Nanobody variants against a Methanobrevibacter zinc ribbon domain protein

An aspartate on a helix, with two tyrosines nearby, marks this site on the viral late gene transcription factor 3 zinc ribbon domain-containing protein from Methanobrevibacter. The binder is a nanobody of 122 residues. All structures and binding effects here are computed predictions, not experimental findings.

Target sequence: MNELMCEMCGSNMLTREGGFYVCQACGTKFPANDSPSGGNQQNNDDGSSSELDNLYELARRANENGDSDFAYKYYSEILIKNPNDWEAQFYAGFFRAYSYDFLDERGIDEFYSSIASAVSIVESLDDVEEKKEAIGIFTDETLGLVENYYTSYSEELEYEGPDGEYYAWYINVLLELSYLLNNYGDLVENVTDDSYNDSVDAWIYSIDIHTPLYKHIGFFDMGEHDKYIDTYVEKIHQYNPDYVKPRPKKIFGII

Starting nanobody: ELQLVESGGGLVQAGGSLTVSCAASGFKFSRASMGWSRQAPGKERELVAGITRFGKKYYADTVKGRFTISRDNAKNTLYLQMNSLKPEDTAMYYCARSQSHLAFDLDYYAYWGQGTQVTVSG

Co-folded model of the target and the binder:
Amino acid sequence: MNELMCEMCGSNMLTREGGFYVCQACGTKFPANDSPSGGNQQNNDDGSSSELDNLYELARRANENGDSDFAYKYYSEILIKNPNDWEAQFYAGFFRAYSYDFLDERGIDEFYSSIASAVSIVESLDDVEEKKEAIGIFTDETLGLVENYYTSYSEELEYEGPDGEYYAWYINVLLELSYLLNNYGDLVENVTDDSYNDSVDAWIYSIDIHTPLYKHIGFFDMGEHDKYIDTYVEKIHQYNPDYVKPRPKKIFGII
Amino acid sequence: ELQLVESGGGLVQAGGSLTVSCAASGFKFSRASMGWSRQAPGKERELVAGITRFGKKYYADTVKGRFTISRDNAKNTLYLQMNSLKPEDTAMYYCARSQSHLAFDLDYYAYWGQGTQVTVSG
């Protein structure tokens, strides 16, 4: 059978240190899954603390490397041990969303549910600076994930064209990304005394995604989309009255 | 107080290189998408390059492969490295801040610096 290998670098140069293996090539620690019969028992608190600290290190390293499958695995394991951890609650959902070949409405709803759960944990915190740090992370990662999928889906929509089998699907999923951003902004608006700034960032991005879609949305539907977007323009104006809604360049010539 | 101050322009020989920079203040630079535009005498302003808050970069076809946009959020500074310069690159170069997340179209940009002149001779 295969020898144990470091999950991060692939080395087989492993040294066991208590409840962990330590890679001699890259220094990564990961949990050992074998306990000798009649073996040494570490203090449960000390052993649990060491195992949890190592899971955080593994999760954060996978996060930094963009290893979505490993990041999802380790954050999920953290949630089993610490279900009220906002970092693990958020990132388990984030990397699950990031791992889909196609992030559709269902995947977007799953991600939003994870965000909402993480925000609920953050709302219960006493430490204002920790709340602000968490919301900043959630905003950067959520908008960044949307940018990644927006880029891909916009390219596919252009390739597909109006006669393509998936044309309507790409329009709909781009709209769902816009709705996610609006819902996210609404969710975080009042979590801290300055999280409305994160809301404005999300609402502006939603409008950015929505506006180019007007050339794909039929004349009969444009009124409903204008009403929806104007609701969020009004919200943005509460905090940034100088904001100017972008005009769809190619649509005004038809309408 | 929003301010965008370009520097680093000058005269350069064709085929040469030049870096222009933009010092930004009066807004949260790390949360803004930024870009460079240029305007040559008698021509319309055109977007040269854009960069989103997450580092995604966009280039005009006329500069692709020759120019590199970058940002240093710690220094609140935007850069444009220009290589293999041609006389056609002669223009006033403007730093710009997008009012949106998107950076690939001139219409997203609502805030402009005063510009720095780049002149490519010969």

Numbering is sequential along each chain, with no antibody scheme. The aspartate is target D208, and the tyrosines are Y150 and Y205. They lie on acidic helices beside a loop carrying basic R247, K249 and K250. The nanobody's CDR1 and CDR2 loops meet the helices, while CDR3 reaches both helices and loop. Every edit is in the nanobody, and each variant is built on and compared with the working design, the best so far. Edits carry forward only where stated.

1. Q: How does the variant with K56->N and L102->F compare with the working design in affinity? A: It is predicted to outperform it. In CDR2, K56 only grazes target E147 and T151, whereas N56 hydrogen-bonds to E147. In CDR3, F102 rests against target Y150 and D208 as leucine does, and its ring may suit the tyrosine better. Either edit could be responsible, and both carry forward.

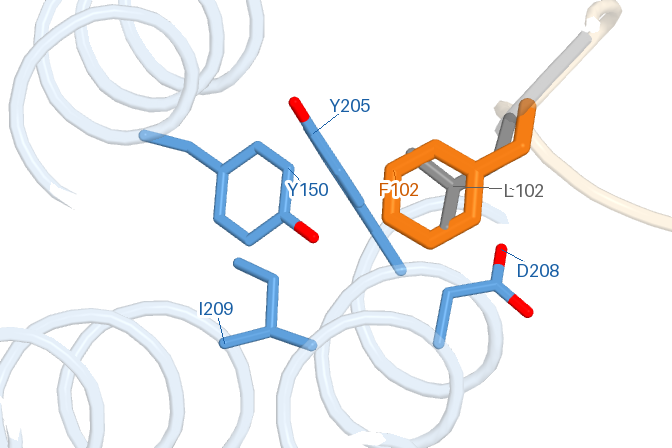
L102->F, with the old side chain in gray, the new in orange, and target Y150, Y205, D208 and I209 in blue. Each close-up shows one of several predicted models, with close polar atoms joined by dashes; the discussion ignores those that don't recur across predictions.

2. Q: What effect does T52->Y have on binding? A: A very unfavourable one: predicted binding suffers greatly. T52 in CDR2 lies against target E147 and hydrogen-bonds to it. With tyrosine, the nanobody cannot be placed reliably. The large ring probably does not fit where threonine holds its hydroxyl close to the backbone.

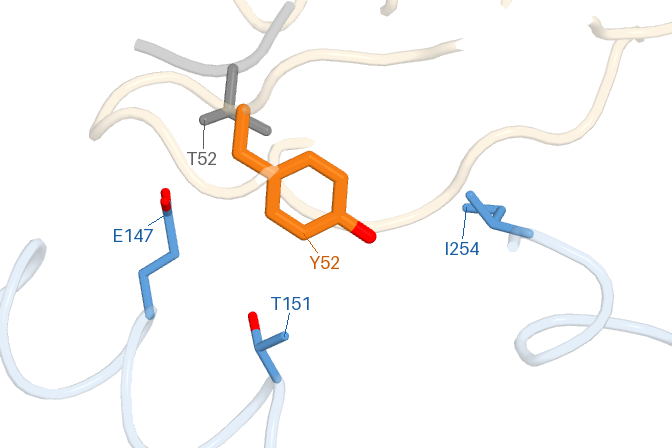
T52->Y with target E147, T151 and I254.

3. Q: In which direction does D107->E push binding? A: Hardly anywhere; predicted binding stays about level. D107 in CDR3 forms a salt bridge with target K249, while the longer glutamate only brushes R247, P248 and K249. That particular bridge seems dispensable, at least while the negative charge remains.

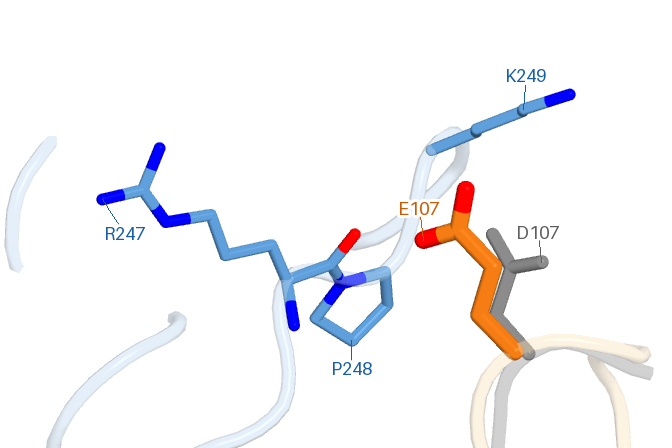
D107->E with target R247, P248 and K249.

4. Q: Is the variant with H101->F and F102->W going to bind worse? A: Yes, far worse, by prediction. In CDR3, H101 sits against target I204 and Y205, hydrogen-bonds to the D201 backbone, and bonds through its own backbone to D208. F102 lies on target Y150 and D208. The variant has no dependable bound arrangement. Two enlarged neighbours may crowd the helices, but neither can be blamed alone.

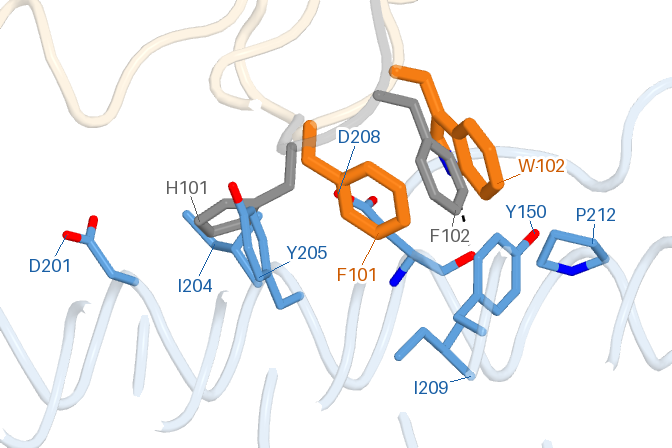
H101->F and F102->W with target Y150, D201, I204, Y205 and D208.

5. Q: Would skipping the variant with Q99->D and S100->T mean missing a better binder? A: No, predicted binding declines steeply. In CDR3, Q99 hydrogen-bonds to the target's V244 backbone and S100 to its D208. Both bonds vanish: D99 skims target D208 and P246, and T100 presses against them. The nanobody shifts, its H101 trading a bond to the D201 backbone for one to D208, and its D105 and D107 forming salt bridges with target K215. An acid near D208 or the extra methyl could be the cause.

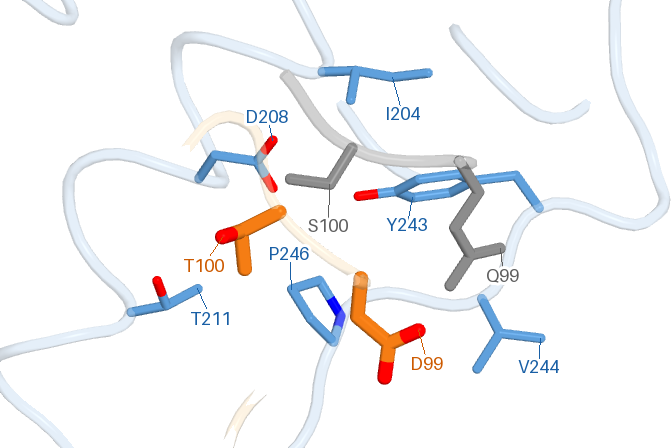
Q99->D and S100->T with target D208, Y243, V244 and P246.

6. Q: With H101->Y, does the binder become less sticky toward the target? A: Yes, it is predicted to be far less sticky. Histidine fits against target I204 and Y205 while bonding to the D201 backbone, but tyrosine yields no trustworthy placement. This lone edit suggests that the spot suits a compact polar ring better than a larger one.

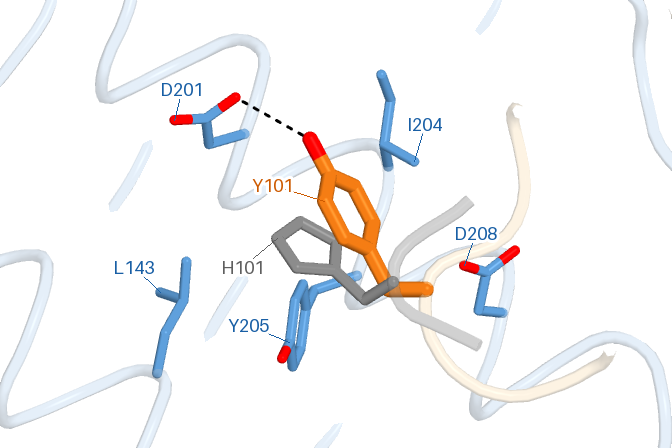
H101->Y with target L143, D201, I204, Y205 and D208.

7. Q: How does the K28->T variant compare with the working design in affinity? A: It comes out ahead in the prediction. Neither residue at this CDR1 position keeps a steady hold on the target, and binder H101 loses its bond to the target's D201 backbone. The contacts do not explain the gain. T28 joins the working design.

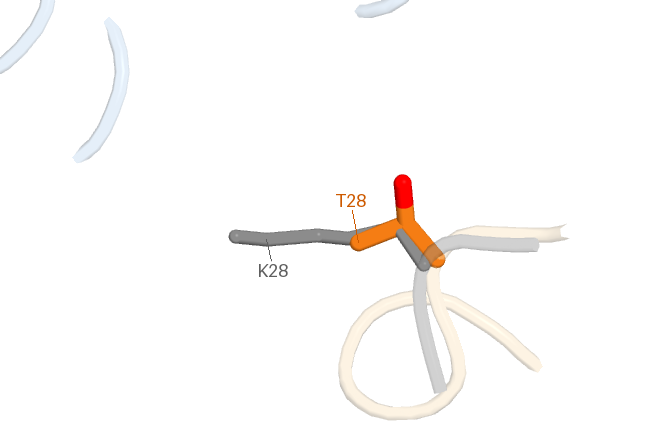
K28->T, with no target residue near enough to draw.

8. Q: How would you characterise the effect of H101->F with Y108->D? A: Strongly unfavourable: modelled binding falls a long way. F101 keeps histidine's contact with target Y205 and the backbone bond to D208, and also meets E147. Further along CDR3, Y108 lies on target P246 and P248, whereas D108 forms a salt bridge with K249. Binder S100 loses its bond to D208. Losing histidine's polarity, tyrosine's packing on the prolines, or both may outweigh the new bridge.

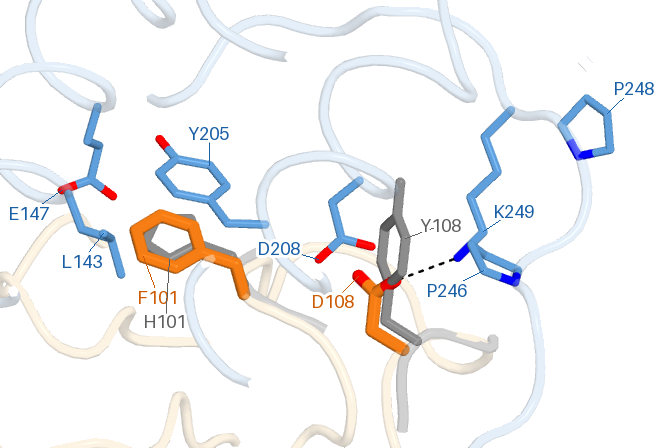
H101->F and Y108->D with target E147, Y205, D208, P246, P248 and K249.

9. Q: In which direction does F54->G push binding? A: Downward, as modelled. F54 in CDR2 covers target D140, L143, G144 and E147, while glycine scarcely reaches E147. Binder R31 also rearranges, giving up its salt bridge with target D201 for one with D140 and a bond to the G136 backbone. The ring probably fills the space over G144, which has no side chain.

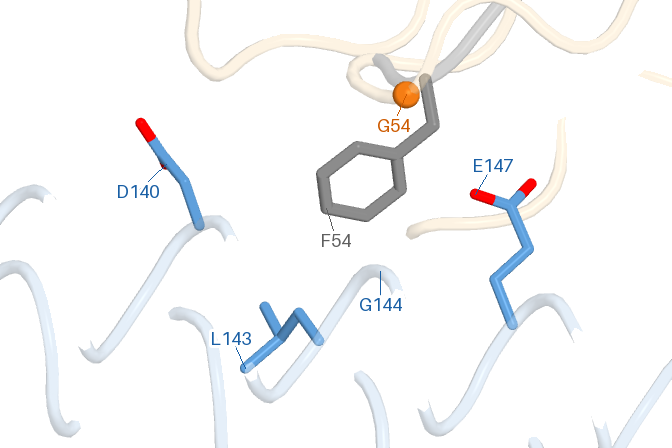
F54->G with target D140, L143, G144 and E147.

10. Q: Is the A110->D variant going to bind worse? A: No, it is expected to bind better. Neither side chain at this CDR3 position makes lasting contact with the target. Elsewhere, binder N56 gains a hydrogen bond to target T151, F102 meets target I209, and D105 bonds to the target's K249 backbone. The effect may be indirect, through the shape of CDR3. D110 carries forward.

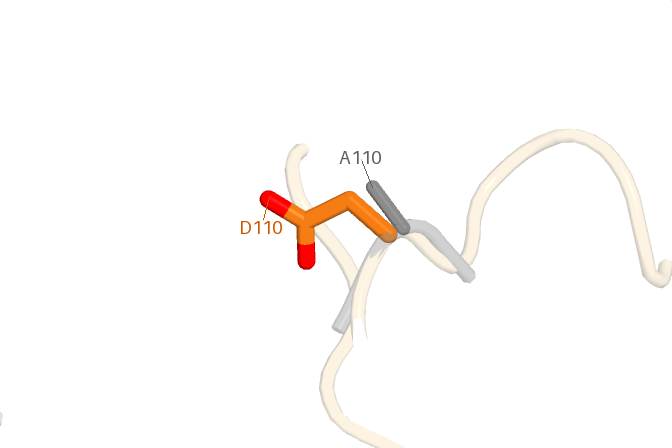
A110->D, with no target residue close enough to show.

11. Q: Would dropping F104->E from the panel mean missing a better binder? A: No, computed binding declines. F104 in CDR3 only grazes target K250, and glutamate finds no steady partner. Three contacts disappear elsewhere: binder R31 with the target's N197 backbone, N56 with its T151, and Q99 with its Y243. The phenylalanine may help position the loop despite touching little.

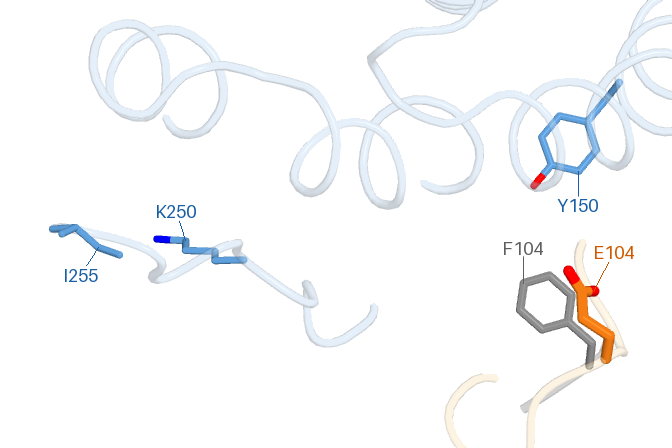
F104->E with target Y150, K250 and I255.

12. Q: With Q99->N, does the binder become less sticky? A: No, it is predicted to be about equally sticky. The shorter amide stays against target Y243 but loses the bond to the V244 backbone, and binder N56 loses its bond to target T151. Neither hydrogen bond appears essential.

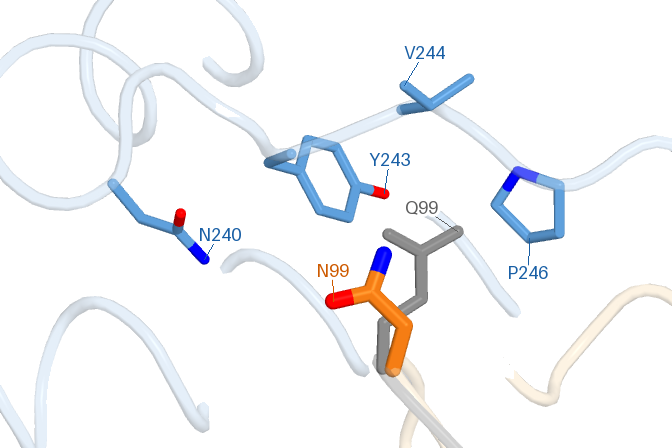
Q99->N with target N240, Y243, V244 and P246.

13. Q: How does the D105->E variant compare with the working design in affinity? A: The two are predicted to match closely. Both acids at this CDR3 position touch target P248 and hydrogen-bond to the backbone of K249 and K250. Glutamate also lies along those lysines, apparently adding little.

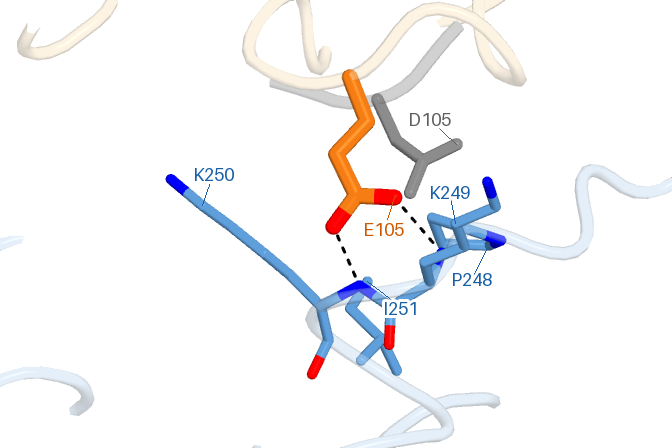
D105->E with target P248, K249, K250 and I251.

14. Q: What effect does S100->H have on binding? A: An unfavourable one: predicted binding suffers. Histidine keeps serine's hydrogen bond to target D208, presses on D208, Y243, K245 and P246, and bonds to the V244 backbone. However, binder D105 loses its contact with target P248 and its bond to the K249 backbone, and binder D107 loses its bond to the R247 backbone. The added bulk may ease that stretch of CDR3 away from the target loop.

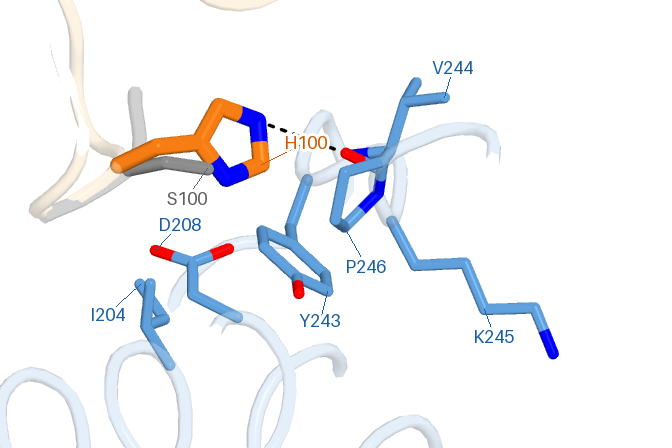
S100->H with target D208, Y243, V244, K245 and P246.

The best design overall is variant 10, which carries K28->T, K56->N, L102->F and A110->D and is predicted to bind far better than the start.

Final nanobody: ELQLVESGGGLVQAGGSLTVSCAASGFTFSRASMGWSRQAPGKERELVAGITRFGNKYYADTVKGRFTISRDNAKNTLYLQMNSLKPEDTAMYYCARSQSHFAFDLDYYDYWGQGTQVTVSG

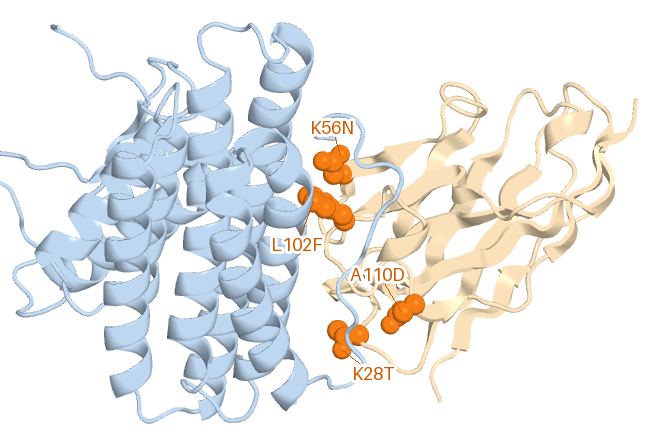
The whole final complex, with the target in pale blue, the binder in pale orange, and side chains that differ from the start as orange spheres.

Against this target, the predictions favour a binder that meets the acidic helices with arginines, small polar groups and well-sized rings. In the final model, binder R31 and R53 pair with the target's D140, D198 and D201. Binder T52 and H101 hydrogen-bond to target E147, and S100 to target D208. Phenylalanine suits binder position 54, over target G144, and fits at 102, against Y150 and Y205. Along the target loop, binder Y108 lies on the prolines, positions 105 and 107 accept either acid, and 99 accepts either amide. Binder T28, F104 and D110 are favoured despite little or no direct contact.

The predictions disfavour larger rings at binder positions 52, 100 and 101, removal of the ring at 54, and glutamate at 104. D99, T100, F101, W102 and D108 deserve caution, though each appears only alongside another edit. Extra contacts or new salt bridges alone do not ensure better predicted binding.